User: An exposed phenylalanine sits on a strand of my target, the hemolysin-type calcium-binding region from Nostoc commune. How does a 66-residue minibinder fit around it?

Target: MALQATITSMGEDTDALFGLGGNDLLNGGTGKDTLYGGTGNDVFQFDSVSDSQPGLSRDIIKDFVGNGNLPGDRIDLSGIDANTNIAGDQAFTYIGSGAFTTAGQIRYSKDILQGNTDSNLSANFEIQLEGSPLLVASDIIV

Starting binder: DLFRNIRIRLQYSGDPEEFRILLRVIRELLRRRGSMTEAEFRRILERNFPEDAVRDLMPIYDFVMQ

Reply: The binder's strand pairs with target strands on both sides, and its first and third helices pack alongside. That phenylalanine, Phe18, meets binder Ile8, Leu10, Ile60 and Phe63. All structures and binding effects here are computed, not measured.

User: What about I8S, D56Q and L57Q together? Binder Ile8 touches target Phe18, Asp56 hydrogen-bonds to target Thr39, and Leu57 rests on target Leu20.

Reply: The variant is predicted to be harmful, and no reliable pose emerges. Losing two hydrophobic side chains may be why, but the substitutions cannot be separated.

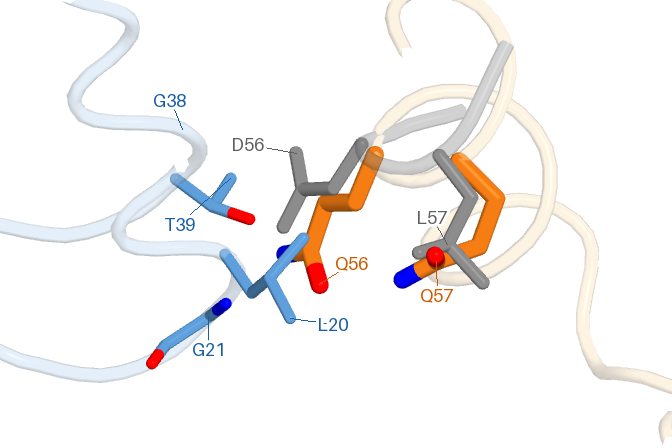
D56Q and L57Q are laid onto the parent pose near target Leu20 and Thr39, with old side chains gray, new ones orange and target residues blue. The close-ups each come from a single predicted structure, whose polar contacts are dashed; the description keeps to bonds found in a majority of the models.

User: And R7K? Binder Arg7 forms salt bridges with target Glu12 and Asp15.

Reply: It is predicted to be harmless but no gain, so the parent sequence stays. Lysine keeps the backbone pairing without either salt bridge, suggesting those bridges are dispensable.

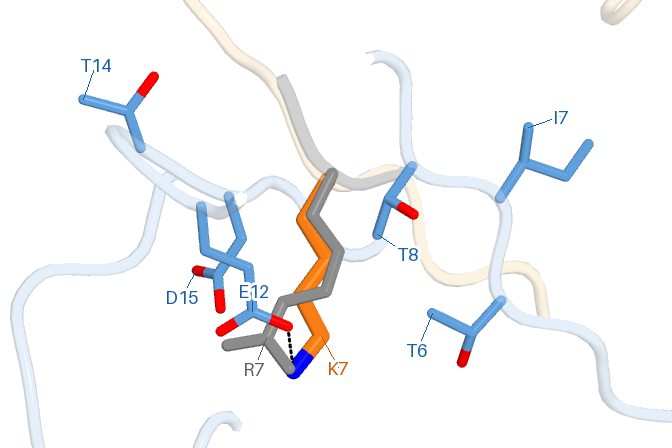
R7K is shown with target Thr6, Glu12 and Asp15.

User: Suppose R7Y comes with L22R and I26A? Besides Arg7's bridges, binder Leu22 grazes target Leu20, and Ile26 contacts target Ile7.

Reply: This combination is expected to reduce affinity, and its placement is uncertain. A new charge near a hydrophobic patch, thinner helix packing or the tyrosine could each contribute.

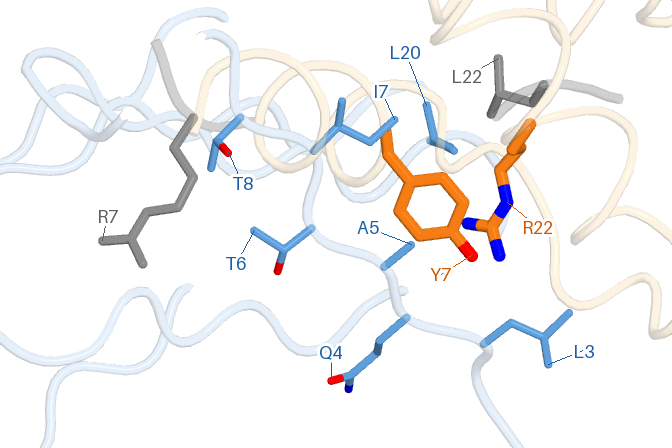
R7Y and L22R are laid onto the parent pose near target Thr6 and Leu20.

User: How do R4T, N5Y and D56S fare? Binder Arg4 and Asn5 lie by the target's Met10–Asp13 loop, Arg4 only loosely, while Asp56 bonds to target Thr39.

Reply: They are predicted to be tolerated, without displacing the parent sequence. Thr4 and Tyr5 make backbone bonds to target Gly11, while Ser56 hardly reaches target Thr39. Gains and losses may cancel.

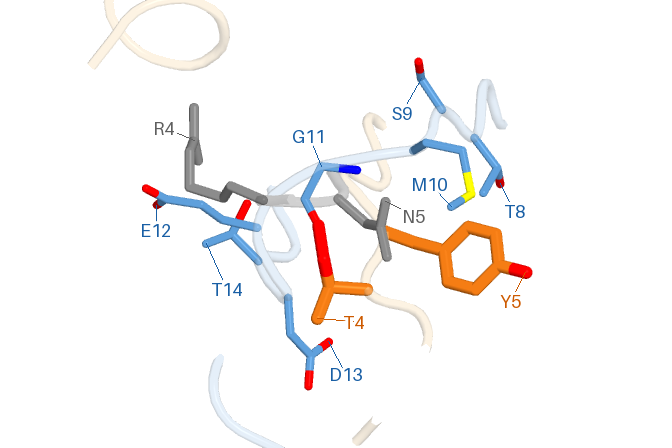
N5Y and R4T appear beside target Thr8, Gly11 and Glu12.

User: What does Y12H do? Binder Tyr12 pairs with target Leu3 and leans on target Leu20.

Reply: Affinity is expected to stay about level, and tyrosine remains. Histidine keeps the backbone bond and trades target Leu20 for Leu3, perhaps an even exchange.

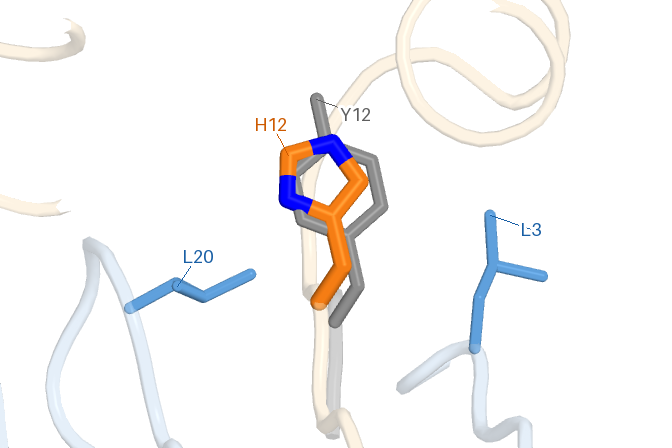
Y12H is drawn with target Leu3 and Leu20.

User: And S13H? Binder Ser13, just past the strand, only brushes target Met1, Ala2 and Gly21.

Reply: This is expected to enhance affinity greatly, and it enters the parent sequence. His13 lies against target Ala2 and hydrogen-bonds to target Asp24, probably because its ring reaches where serine cannot. Binder Tyr12 also gains contact with target Leu3.

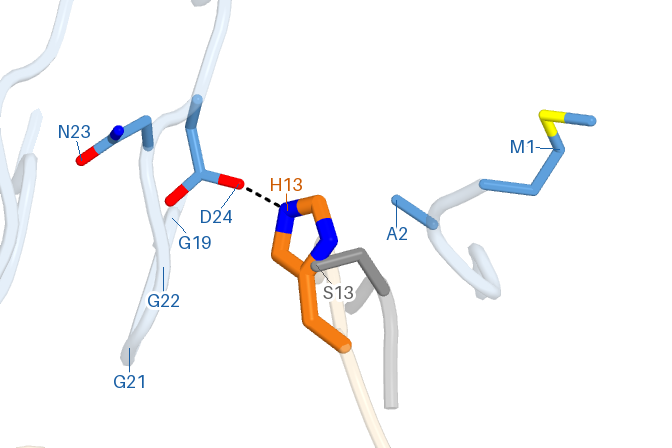
S13H is shown among target Ala2, Gly21 and Asp24.

User: What about R9V with P16S? Binder Arg9 forms salt bridges with target Asp15 and Asp33, and Pro16 sits on target Leu3.

Reply: The pair is predicted to be damaging. Val9 keeps the strand pairing but neither bridge, and Ser16 slips mostly off target Leu3. Either loss could matter.

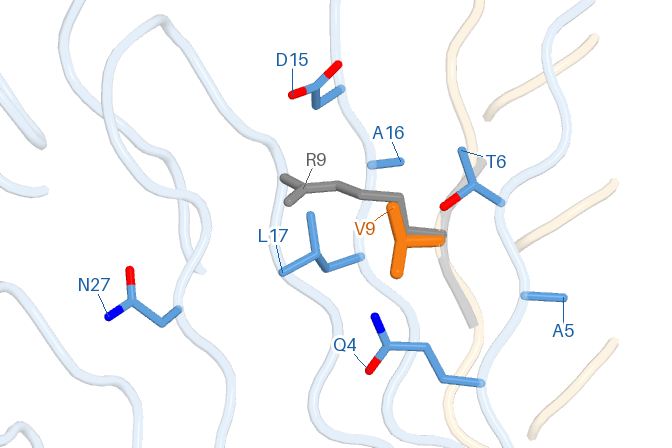
R9V appears with target Thr6, Asp15 and Leu17.

User: Consider I6V with Y12F. Binder Ile6 makes backbone bonds to target Ser9, and Tyr12 contacts target Leu3 and Leu20.

Reply: Together they are predicted to be helpful, and both are carried forward. The contacts are unchanged, so they offer no explanation. Phenylalanine may suit the two leucines, but neither substitution can take sole credit.

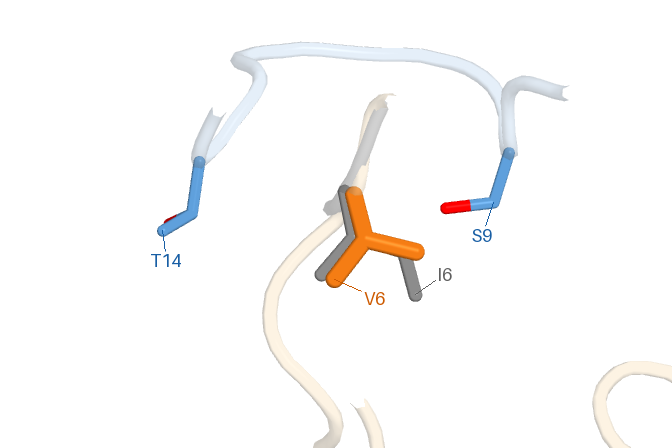
I6V is drawn beside target Ser9 and Thr14.

User: And L2P with P16R? Binder Leu2 has no lasting target contact, while Pro16 touches target Leu3.

Reply: The variant is predicted to be harmless, leaving the parent sequence as it is. Pro2 stays clear of the target and Arg16 scarcely meets target Leu3, so that contact seems minor.

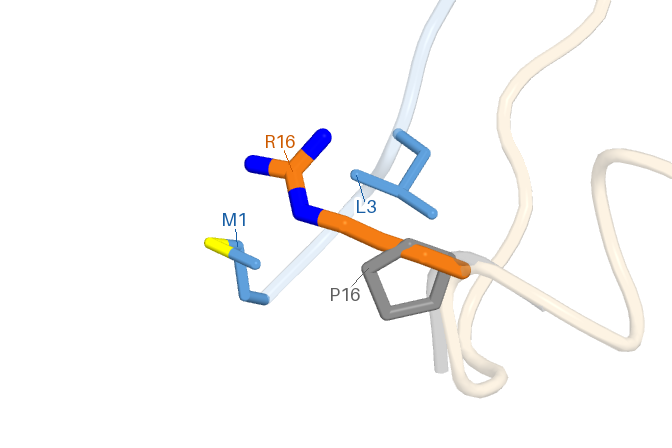
P16R is shown near target Met1 and Leu3.

User: What if F12H accompanies P16V? Binder Phe12 and Pro16 both touch target Leu3, and Phe12 also reaches target Leu20.

Reply: A large reduction in affinity is expected, with no dependable pose. Histidine was tolerated here earlier, so the cause may be valine, the pairing or the changed parent sequence.

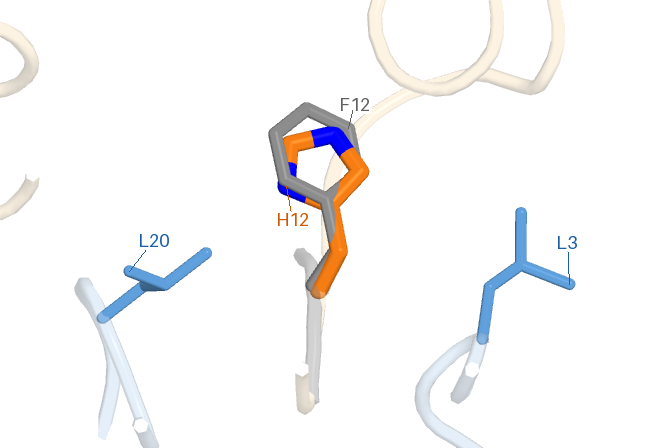
F12H appears with target Leu3 and Leu20.

User: How about I8S, L10D and Q11T? Binder Ile8 and Leu10 cover target Phe18, and Gln11 bonds to the backbone of target Phe18 and Leu25.

Reply: These are predicted to be severely damaging, and the binder cannot be placed with confidence. Serine and a charged aspartate are plausibly poor partners for an aromatic ring, though Q11T may contribute.

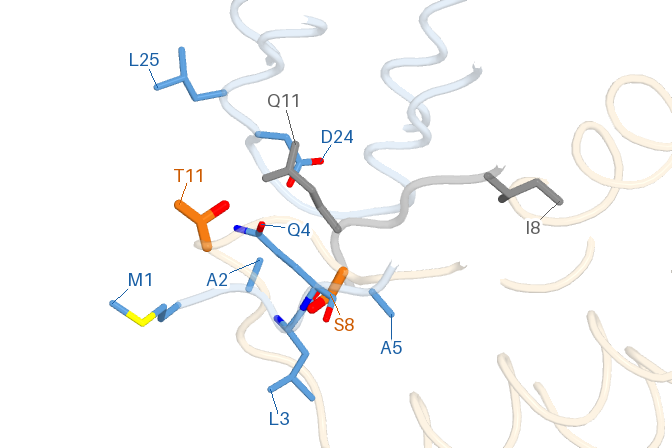
Q11T and I8S are laid onto the parent pose near target Ala5, Asp24 and Leu25.

User: And I60V? Binder Ile60 meets target Phe18 from the third helix.

Reply: It is predicted to be tolerated, without improvement, so isoleucine stays. Valine still reaches target Phe18, which probably makes the smaller hydrophobic group sufficient.

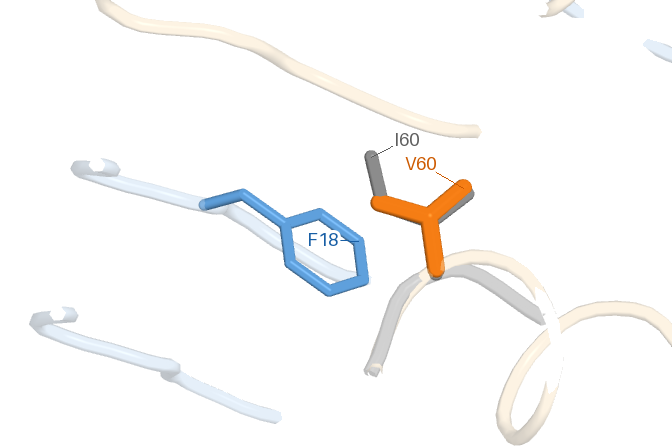
I60V is drawn against target Phe18.

User: What of L22Y? Binder Leu22, on the first helix, only skims target Leu20.

Reply: The substitution is predicted to be very harmful. Tyrosine does settle against target Leu20, so the added contact does not explain this. Its bulk might strain the binder's own packing.

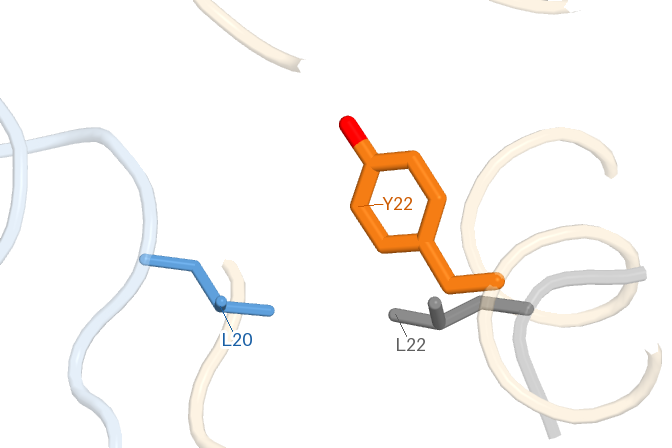
L22Y is shown beside target Leu20.

User: And F19Y? Binder Phe19 lies over target Leu3, Gln4 and Ala5.

Reply: Tyrosine is expected to reduce affinity. It hydrogen-bonds to the backbone of target Gln4, but that may not repay the cost of bringing a hydroxyl into a largely nonpolar spot.

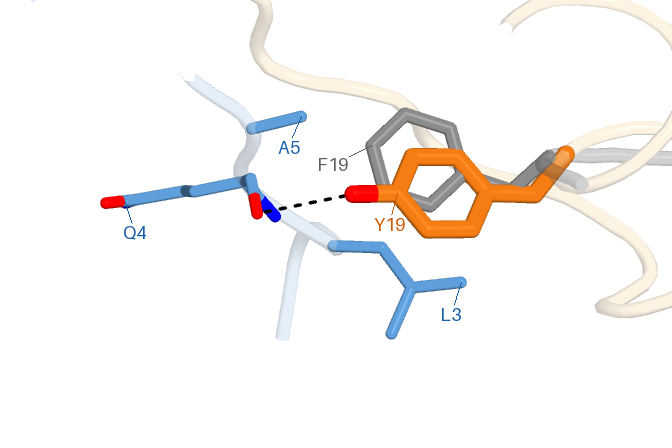
F19Y appears with target Leu3, Gln4 and Ala5.

User: Take V6F, F12H and F63W. Binder Val6 pairs with target Ser9, Phe12 touches target Leu3 and Leu20, and Phe63 spans target Thr14–Ala16 and Phe18.

Reply: The set is predicted to be highly damaging. Phe6 adds contact with target Ser9 and Trp63 with target Thr34, but His12 leaves target Leu20, and binder Arg9 loses its bridge to target Asp15. The larger rings may shift the fit, though no single cause is isolated.

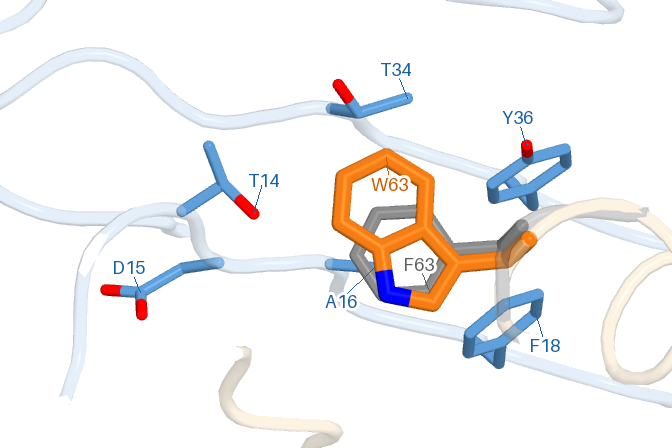
F63W is drawn with target Asp15, Phe18 and Thr34.

User: What about E17R, L22I and D52E? Binder Glu17 and Asp52 make no steady target contact, and Leu22 just grazes target Leu20.

Reply: The trio is predicted to be advantageous and joins the parent sequence. None of the new residues consistently touches the target, so contacts cannot account for it. Better helix packing or charge balance is possible.

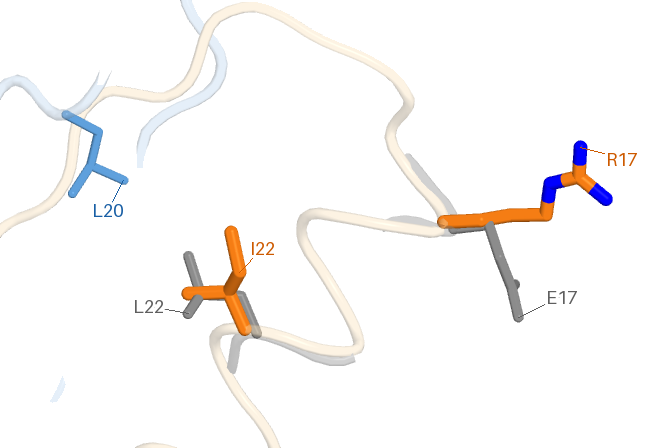
L22I and E17R are shown with target Leu20.

User: And R9N? Binder Arg9 bridges to target Asp15 and Asp33 and bonds to the backbone of target Gly28.

Reply: Asparagine is predicted to be harmful. It hydrogen-bonds to target Thr6 and Ala16 but loses both salt bridges. As with valine, this suggests the position needs a long, positive side chain.

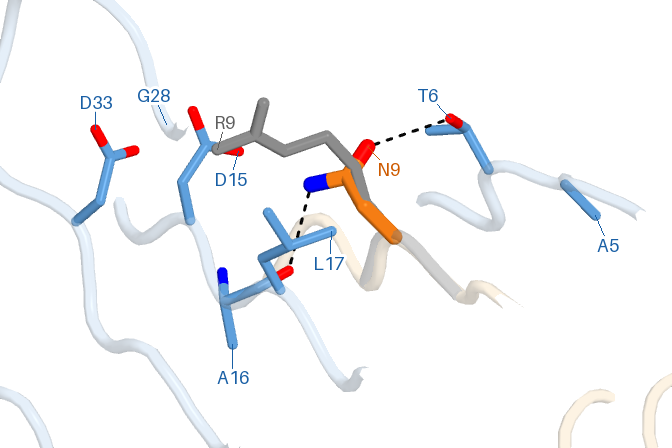
R9N appears among target Thr6, Asp15, Ala16 and Asp33.

User: Which design comes out best, and what does this target want?

Reply: The best carries I6V, Y12F, S13H, E17R, L22I and D52E. It is predicted to bind far better than the start, with a confidently modelled interface.

Best binder: DLFRNVRIRLQFHGDPREFRIILRVIRELLRRRGSMTEAEFRRILERNFPEEAVRDLMPIYDFVMQ

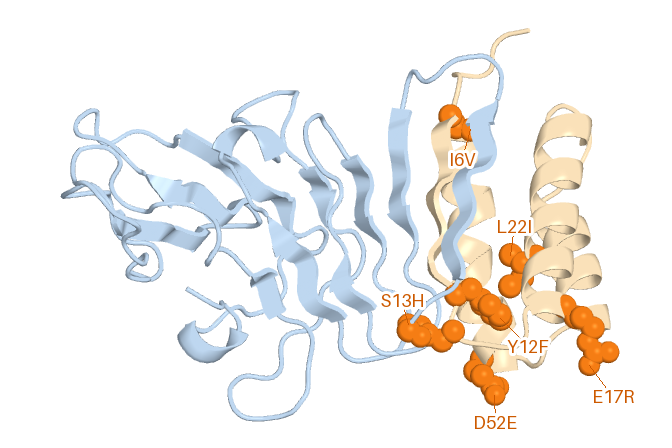
The whole complex shows the target in pale blue, the binder in pale orange and the substituted side chains as orange spheres.

The predictions favor a binder strand paired along both edges, with Arg9 reaching target Asp15 and Asp33, and His13 reaching target Asp24. Around target Phe18 they favor hydrophobic side chains at binder positions 8, 10, 60 and 63, although valine suffices at 60 and the others changed only in combinations. Binder Phe12 and Phe19 suit the nonpolar surface around target Leu3, while position 7 also accepts lysine.

They disfavor short, neutral residues at binder position 9, tyrosine at 19 or 22, and combinations that put polar side chains against target Phe18. An added contact does not by itself mean better predicted binding.